# Questions and answers on an antibody Fv against RecA/RadA recombinase

Target, RecA/RadA recombinase from Actinomycetes: MATNEVFRDADHLTLPVAEGVKSGAPVTVGSLVGVAITDRADDGTATVRLKGASLLPVTGGGITQVGTPVYITSAGALNITATDNTLFGYALATKSSGSAEIPVRIAQV

Starting antibody Fv, VH and VL, each chain numbered sequentially: VH: QVQLQQSGAELVKPGASVKLSCKASGYTSIVSAMNWVRQRPEQGLEWIGWIISFIGLIQYNEKFKGKATLTTDTSSSTAYMQLSRLTSEDSAVYFCARYEFATPSSYWGQGTLVTVSA VL: DIVMTQSPATLSVTPGDRVSLSCRASQSLEEFLHWYQQKSHESPRLLIKYATSLQSGIPSRFSGSGSGSDFTLSINSVEPEDVGVYYCQNVYQGTKTFGAGTKLELK

Structure prediction before any mutation:
Amino acid sequence: MATNEVFRDADHLTLPVAEGVKSGAPVTVGSLVGVAITDRADDGTATVRLKGASLLPVTGGGITQVGTPVYITSAGALNITATDNTLFGYALATKSSGSAEIPVRIAQV
Amino acid sequence: QVQLQQSGAELVKPGASVKLSCKASGYTSIVSAMNWVRQRPEQGLEWIGWIISFIGLIQYNEKFKGKATLTTDTSSSTAYMQLSRLTSEDSAVYFCARYEFATPSSYWGQGTLVTVSA
Amino acid sequence: DIVMTQSPATLSVTPGDRVSLSCRASQSLEEFLHWYQQKSHESPRLLIKYATSLQSGIPSRFSGSGSGSDFTLSINSVEPEDVGVYYCQNVYQGTKTFGAGTKLELK
């Protein structure tokens, strides 16, 4: 084990994020997806949790089955449309059509 | 309809712990969020935290980390909140509030009065 | 942390009045805000979910509007039974912070 190792498991990483990212926000960093657990700092970074689940706002149509794929847009919005979006994770509850907050498991890329 | 029945009033001494219960009945989803909310005398609502049944996901308001501990017993459809190291500032009514994701809808218990008195 | 600011703190009204209650968040919540009513000695009751959706069983005189950081609960003709405290609640990204409430009372 190297003495200069900073993050052994890499479940939480300080990564560059977009302007305006606040703690709790779903984010993408390249192919990585996660939830910011700090606000974006002056240097343009936030600490991002890359695994686990969070209670998150999801838009779009209804979800009738647990395990339905959830996608993130370039603007950081979660929805169930795959086209032009990045896989973010999987729904852990059903929802009616329209915006609702549900638990979402973060996908491992 | 979901109905929530909370445990009875508690009168305890400073430094003690108390464990409050909230039992759900009626047709309930397996996965739902149970929220806990404090209301001190003549004050507003304070969110304490929530726990999602079966998956065990929990989030606390930072103010209540170390004070409140949330658990569930899925076999009895009961959520629990333990409050530790009680002081007079913890004297309040404590509500449970269940959120059903699919409907969506929120259901509230009747509240439990906790009085901390020397 | 997201700060929820409700105004006015108290609103004195006459039955039949049209009233508006304000809730402002310190950051955008999009539409992820709920409104509750709490009458004296009762548990809170959900009125409006996700800023604009009227909860089943709530009278149509209640409505919600707004998005982002500014939200309004409206009562188009106040009735005596509407006396109580009204709370907004952030439901964005897992936190569940309440505003301090607006007390609605009769003149």

Every structure and binding effect described here was calculated; none was measured in the laboratory.

## Around L55, P57 and P103

In VH, I55 (CDR-H2) rests against the target's L92 and P103, L57 (CDR-H2) covers its A53 and S54, and T103 (CDR-H3) just grazes its S96. I only have budget for variants that improve binding. Do the VH mutations I55F, L57Y and T103R, made together, qualify?

Result: They don't; predicted binding goes down by a wide margin, and the starting design stays as the template. The model finds no reliable placement for this variant, so there are no new contacts to read. Perhaps the larger side chains fit poorly where I55 and L57 sat snugly, but the three mutations can't be told apart.

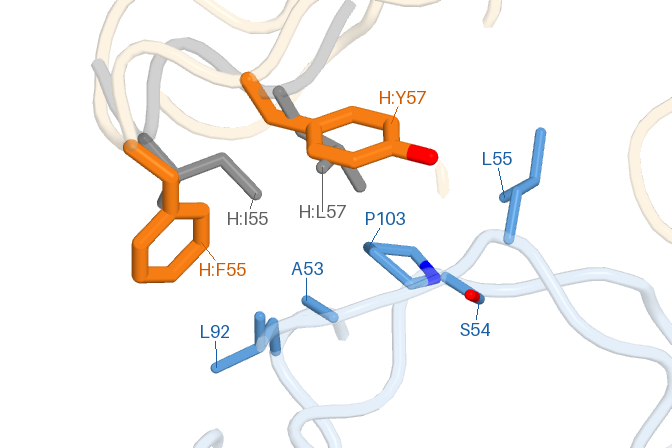
VH I55F and L57Y laid onto the earlier design's pose, with old side chains in gray, new ones in orange and the target's A53, S54, L55, L92 and P103 in blue. Only one of the repeated predictions is pictured each time, with dashes for its possible hydrogen bonds; the text counts only contacts that most of the models share.

VH V31 (CDR-H1) only brushes the target's L92 and A93. VL F32 (CDR-L1) lies against its P57, S99 and A100. VL Q93 (CDR-L3) touches its G24, A25 and P57, and its backbone hydrogen-bonds to E101. Do VH V31G, VL F32L and VL Q93H together favour binding or disfavour it?

Result: They disfavour it strongly, by prediction, and the template is unchanged. Again the modelled complex is too uncertain to show where the new residues go. One plausible factor is that leucine lacks the flat aromatic ring of F32, though any of the three could be responsible.

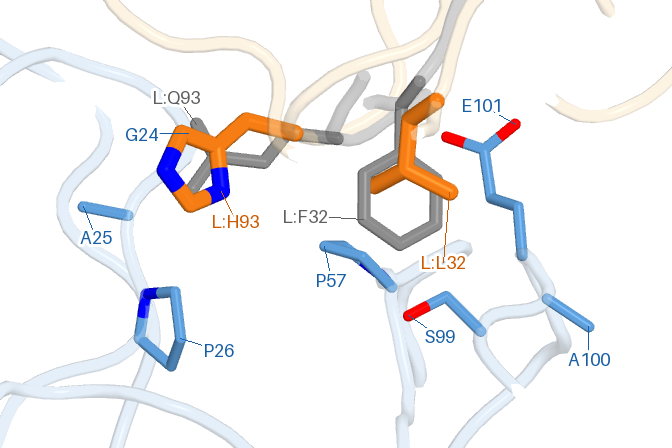
VL Q93H and F32L, with the target's G24, A25, P26, P57, S99, A100 and E101.

VL Y50 (CDR-L2) sits on the target's A100, and its side chain hydrogen-bonds to the backbone of E101. What happens to binding in the VL Y50R variant?

Result: It likely goes down, and a long way; the template stays. This mutation is alone, so the predicted loss belongs to it. The model can't place the arginine with confidence. An arginine near the acidic E101 sounds attractive, but it gives up tyrosine's aromatic ring, which may be what this spot needs.

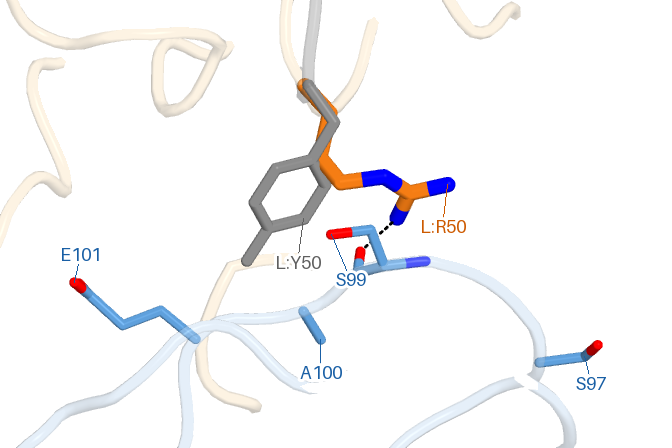
VL Y50R, with the target's S97, S99, A100 and E101.

VL G94 (CDR-L3) has no side chain, and works through its backbone, which hydrogen-bonds to the backbone of the target's L55 and to E101. Does VL G94Y leave binding unchanged?

Result: No, predicted binding goes down sharply, and the template is kept. No trustworthy pose emerges for the variant. The likely reason is size: tyrosine puts a bulky ring where the glycine left the loop close to the target.

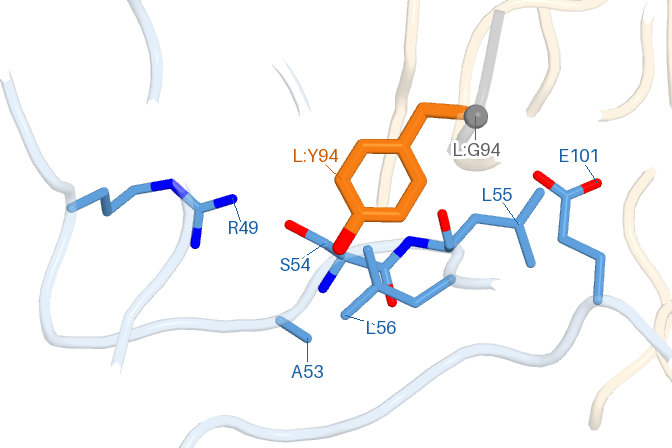
VL G94Y laid onto the earlier design's pose, with the target's R49, A53, S54, L55, L56 and E101.

## Around T94, S96 and E101

VH V31 is still the residue that just reaches the target's L92 and A93. VL E30 (CDR-L1) has no steady contact, and VL Q93 has the contacts described earlier. Where does the variant with VH V31Q, VL E30R and VL Q93T land relative to the template?

Result: Above it, by prediction. All three mutations are carried forward in a new template. VH Q31 now lies on A93 and its side chain hydrogen-bonds to T94, both backbone and side chain. VL R30 rests on A77. VL T93 keeps G24, A25 and P57 but loses the backbone bond to E101, and VL G94 loses its bonds too. VH Y99 (CDR-H3) gains contact with E101 and a hydrogen bond to its backbone. Glutamine can hydrogen-bond where valine can't, which may help, but the credit is shared.

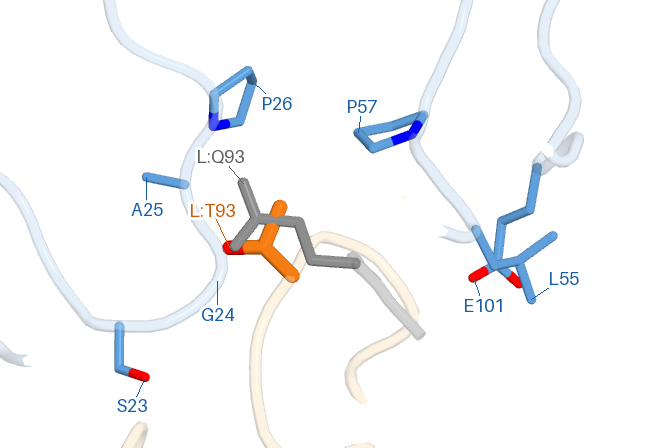
VL Q93T, with the target's S23, G24, A25, P26, L55, P57 and E101.

VH A102 (CDR-H3) holds the target's S96 through backbone hydrogen bonds, while VL Q55 (CDR-L2) has no steady contact. Suppose someone swapped in VH A102S and VL Q55E. Would that be an upgrade for binding?

Result: Yes, a predicted upgrade, and both mutations join the template. VH S102 keeps the backbone bonds to S96 and adds a side-chain hydrogen bond to T94. VL E55 still touches nothing steadily, so the contacts don't show what it contributes. Serine's small hydroxyl, absent from alanine, is a reasonable explanation, although the two mutations were not tested apart.

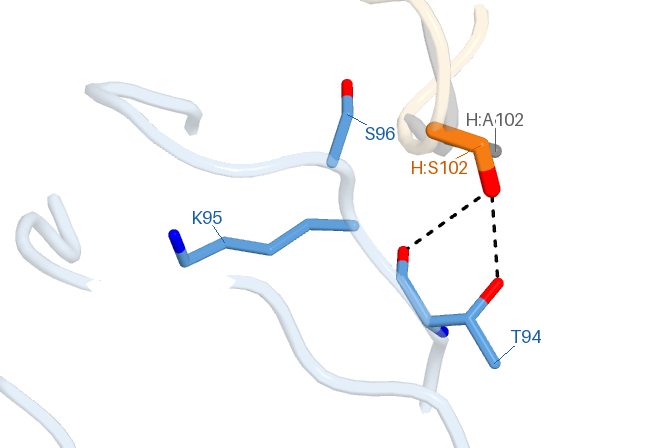
VH A102S, with the target's T94, K95 and S96.

VH W50 (CDR-H2) covers the target's L55. VH Y99 lies against E101 and its side chain hydrogen-bonds to that residue's backbone. I only have budget for variants that improve binding. Does the pair VH W50R and Y99R qualify?

Result: It doesn't; predicted binding goes down, and the template stands. VH R50 keeps L55 and forms a salt bridge with E101, but VH R99 loses steady contact altogether. Nearby, VH Q31 drops its hydrogen bonds to T94, while VH F54 and I55 pick up some contacts. The new charge pair probably doesn't repay what is lost, though the two arginines can't be judged separately.

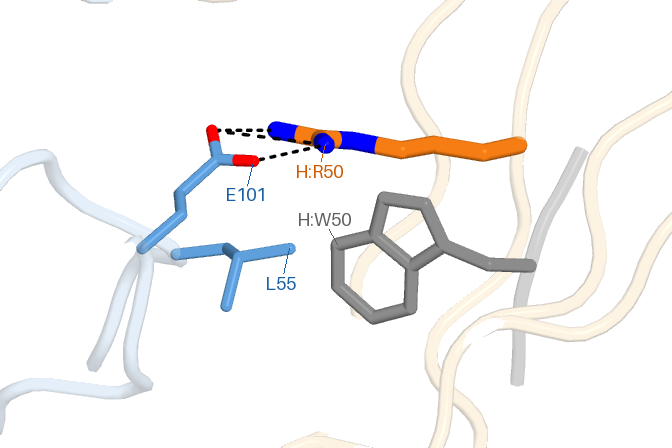
VH W50R, with the target's L55 and E101.

## Around P103 and S99

VH I52 (CDR-H2) presses on the target's P103, and VH F101 (CDR-H3) fills a greasy area made by its L55, A93, I102 and P103. Do VH I52V and F101Y together favour binding or disfavour it?

Result: They disfavour it heavily, according to the model, and the template is retained. The variant's position on the target can't be pinned down. Tyrosine's extra hydroxyl may sit badly among such nonpolar neighbours, but the shorter valine could matter as well.

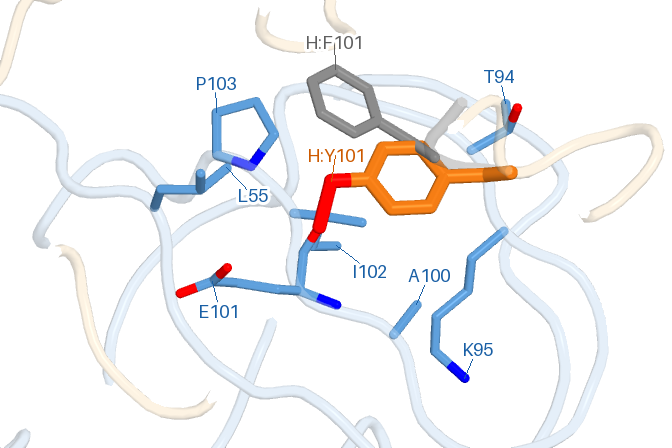
VH F101Y, with the target's L55, T94, K95, A100, E101, I102 and P103.

VH S102 hydrogen-bonds to the target's T94 through its side chain and to S96 through its backbone. VL E31 (CDR-L1) hydrogen-bonds to S99. What happens to binding in the variant with VH S102R and VL E31L?

Result: It likely drops a great deal, so the template remains. The modelled complex is again unsettled, leaving no contacts to compare. Leucine can't make the side-chain hydrogen bond that E31 offers S99, which may be part of the cause; the much larger arginine may be another part.

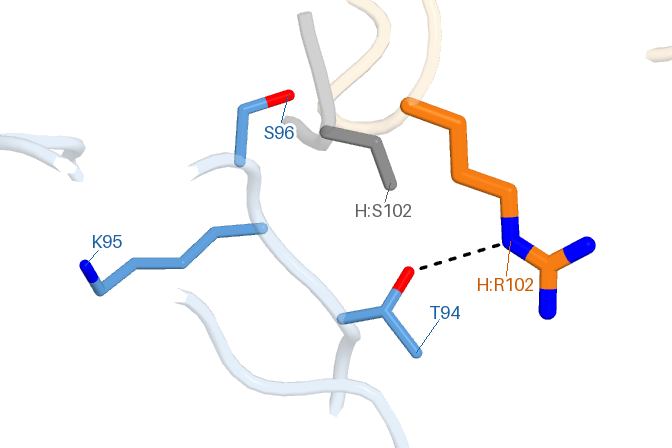
VH S102R, with the target's T94, K95 and S96.

## Around E101

VL V91 (CDR-L3) is close to the target's E101 but makes only slight contact with it. Does VL V91R leave binding unchanged?

Result: No, predicted binding goes up, and V91R enters the template. As the only mutation here, it earns the credit. VL R91 now lies along E101 and forms a salt bridge with it. VH I55 also gains contact with L92, while VL F32 lets go of T59. The simplest reading is opposite charges attracting, where valine had no charge to offer.

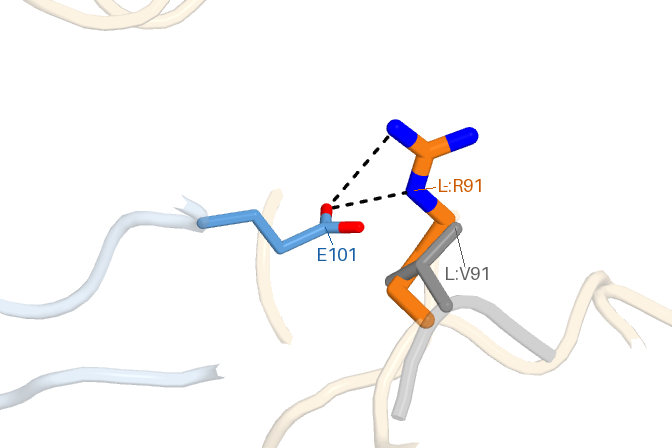
VL V91R, with the target's E101.

VL R91 now both touches the target's E101 and pairs with its charge. Where does the VL R91F variant land relative to the template?

Result: Far below it, by prediction; R91 stays. VL F91 still touches E101, but the salt bridge is gone, and VL Y50 loses a hydrogen bond to the E101 side chain. Small gains appear elsewhere, at T94 and T59. Since this mutation is alone, the loss is its own, and the missing positive charge is the likely reason.

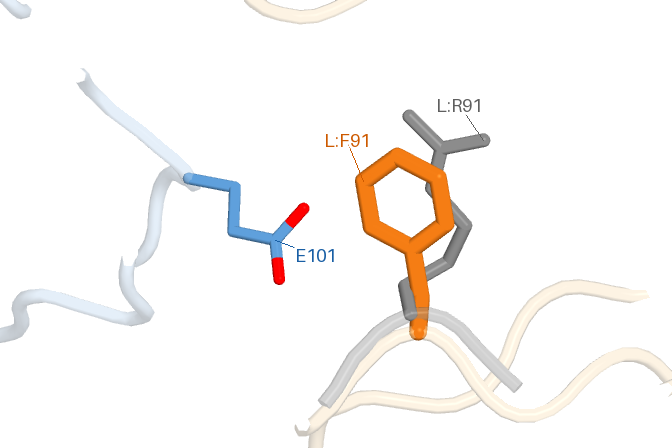
VL R91F, with the target's E101.

In the template, VH Q31 touches the target's A93 and hydrogen-bonds to the backbone of T94. VL Y50 spans S99, A100 and E101, with hydrogen bonds to both the backbone and the side chain of E101. Suppose someone swapped in VH Q31V and VL Y50L. Would that be an upgrade for binding?

Result: No, a large predicted downgrade, and the template holds. VH V31 has only a faint contact with A93, and VL L50 keeps S99 alone. VH F101 also loses I102. Neither valine nor leucine has a side chain that can hydrogen-bond, which probably hurts at both places, but the shares are unknown.

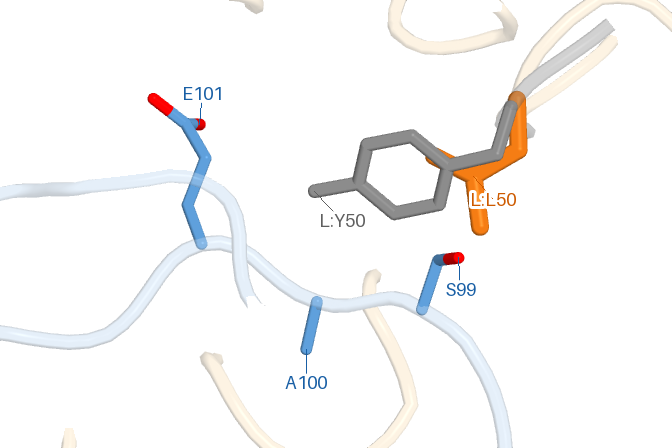
VL Y50L, with the target's S99, A100 and E101.

VH Y99 and VL R91 both work on the target's E101, as before, while VL Y92 (CDR-L3) lies against its P57. I only have budget for variants that improve binding. Does the combination of VH Y99K, VL R91I and VL Y92R qualify?

Result: It doesn't; predicted binding falls steeply, and none of the three is kept. VH K99 makes its own salt bridge with E101, but VL I91 hardly reaches that residue and VL R92 hardly reaches P57. VL T93 loses P57 too. Gaining one charge pair while giving up another, along with an aromatic contact, looks like a poor trade, though the mutations aren't separable.

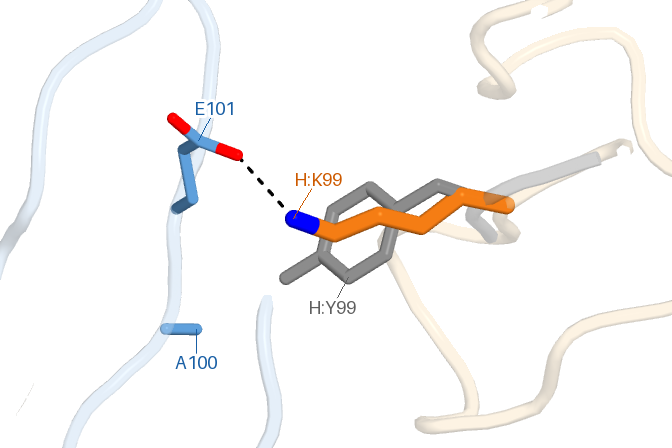
VH Y99K, with the target's A100 and E101.

## Around G24, P57 and K95

VL T93 nestles against the target's G24, A25 and P57. Does VL T93R favour binding or disfavour it?

Result: It disfavours it, strongly, in the prediction; the template keeps T93. VL R93 still meets G24 and A25 but loses P57. The mutation is alone, so the loss is attributable to it. A long, charged side chain is probably ill suited to a spot lined by small and nonpolar residues.

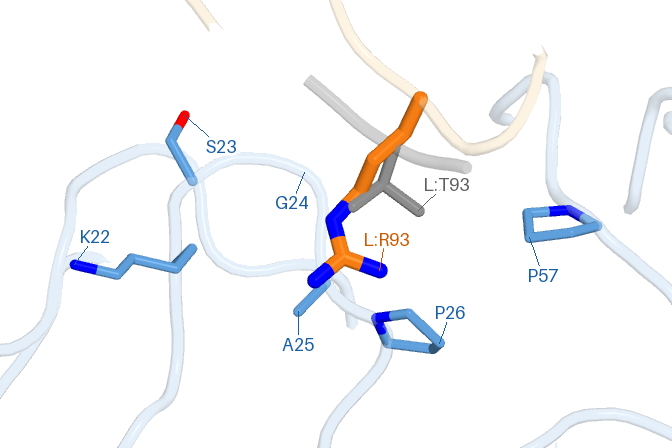
VL T93R, with the target's K22, S23, G24, A25, P26 and P57.

VH Y99 contacts the target's E101, VH S102 holds S96 through its backbone, and VL R30 rests on A77. What happens to binding in the variant with VH Y99R, VH S102E and VL R30Q?

Result: It likely goes down, and the template is untouched. Yet VH R99 keeps its contacts with E101 and adds a salt bridge, and VH E102 keeps S96 while reaching T94 and K95. Only VL Q30 weakens, with a marginal hold on G76 and A77. The contacts don't explain this result.

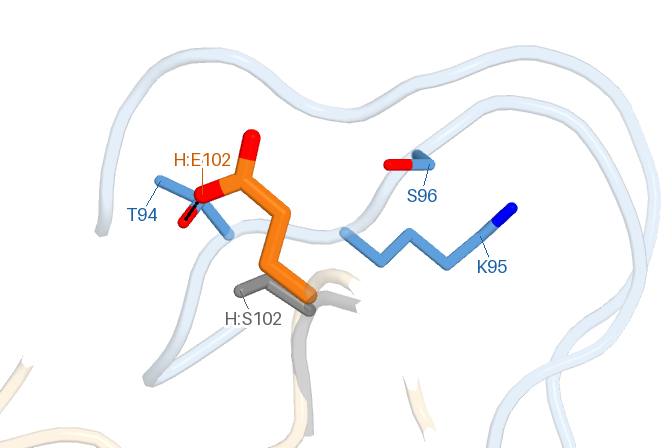
VH S102E, with the target's T94, K95 and S96.

VL Q27 (CDR-L1) lies on the target's K22, and VL F32 covers P57 and S99. Does the pair VL Q27K and F32T leave binding unchanged?

Result: No, predicted binding goes down markedly, and neither mutation is adopted. VL K27 keeps K22 and adds a salt bridge with D39, but VL T32 retains only P57. VL Y50 loses a hydrogen bond to E101, and VL T93 loses P57. The smaller threonine, without an aromatic ring, probably covers less of the surface, though K27 may also contribute.

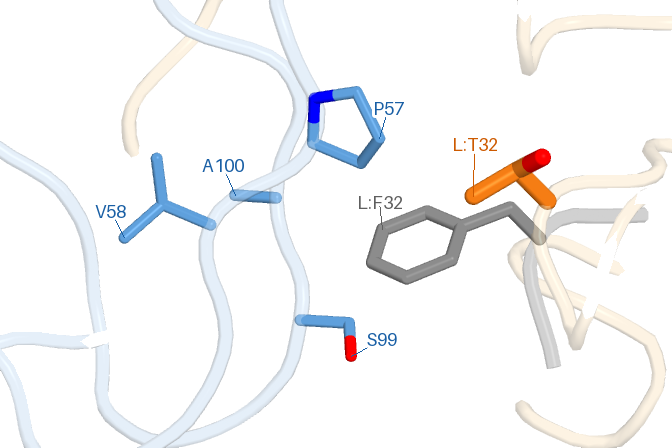
VL F32T, with the target's P57, V58, S99 and A100.

## The whole interface

Which design comes out best? It is the template carrying VH V31Q and A102S with VL E30R, Q55E, V91R and Q93T, predicted to bind far better than the starting design: VH: QVQLQQSGAELVKPGASVKLSCKASGYTSIQSAMNWVRQRPEQGLEWIGWIISFIGLIQYNEKFKGKATLTTDTSSSTAYMQLSRLTSEDSAVYFCARYEFSTPSSYWGQGTLVTVSA VL: DIVMTQSPATLSVTPGDRVSLSCRASQSLREFLHWYQQKSHESPRLLIKYATSLESGIPSRFSGSGSGSDFTLSINSVEPEDVGVYYCQNRYTGTKTFGAGTKLELK

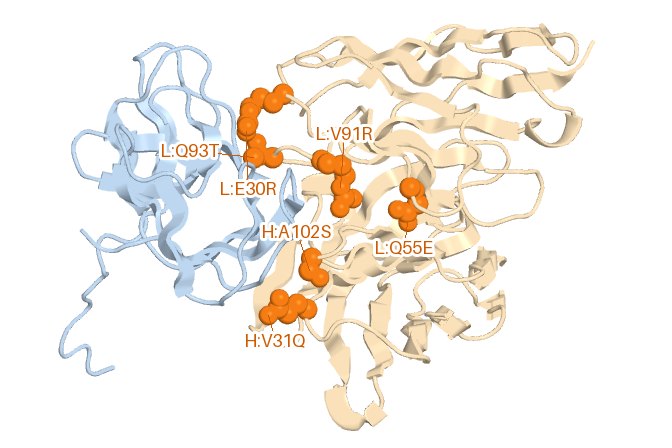
The whole final complex, with the target in pale blue, the binder in pale orange and the side chains that differ from the start as orange spheres.

## What this target wants from a binder

What do the predictions favour? Most clearly, a positive charge at VL 91 facing the target's E101: arginine helps there on its own, and replacing it with phenylalanine hurts. Charge is not a cure-all, though. Arginine at VL 50 is strongly disfavoured, and arginine or lysine at VH 99 appears only in losing combinations, even when it pairs with E101.

VL 50 favours tyrosine, which combines a ring with hydrogen bonding. VL 94 favours glycine, with no room evident for a large side chain. VL 93 favours something compact such as threonine, and arginine is a poor choice.

Other lessons are less certain because mutations came together. VL 32 seems to want phenylalanine, and VH 52 and 101 seem to want their original isoleucine and phenylalanine against the nonpolar patch around P103. At VH 31, glutamine looks better than valine; at VH 102, small serine looks better than arginine or glutamate. VL E31 is worth keeping for S99.

What should be avoided? Bulk in tight places, lost aromatic rings, and new charges bought by giving up established contacts.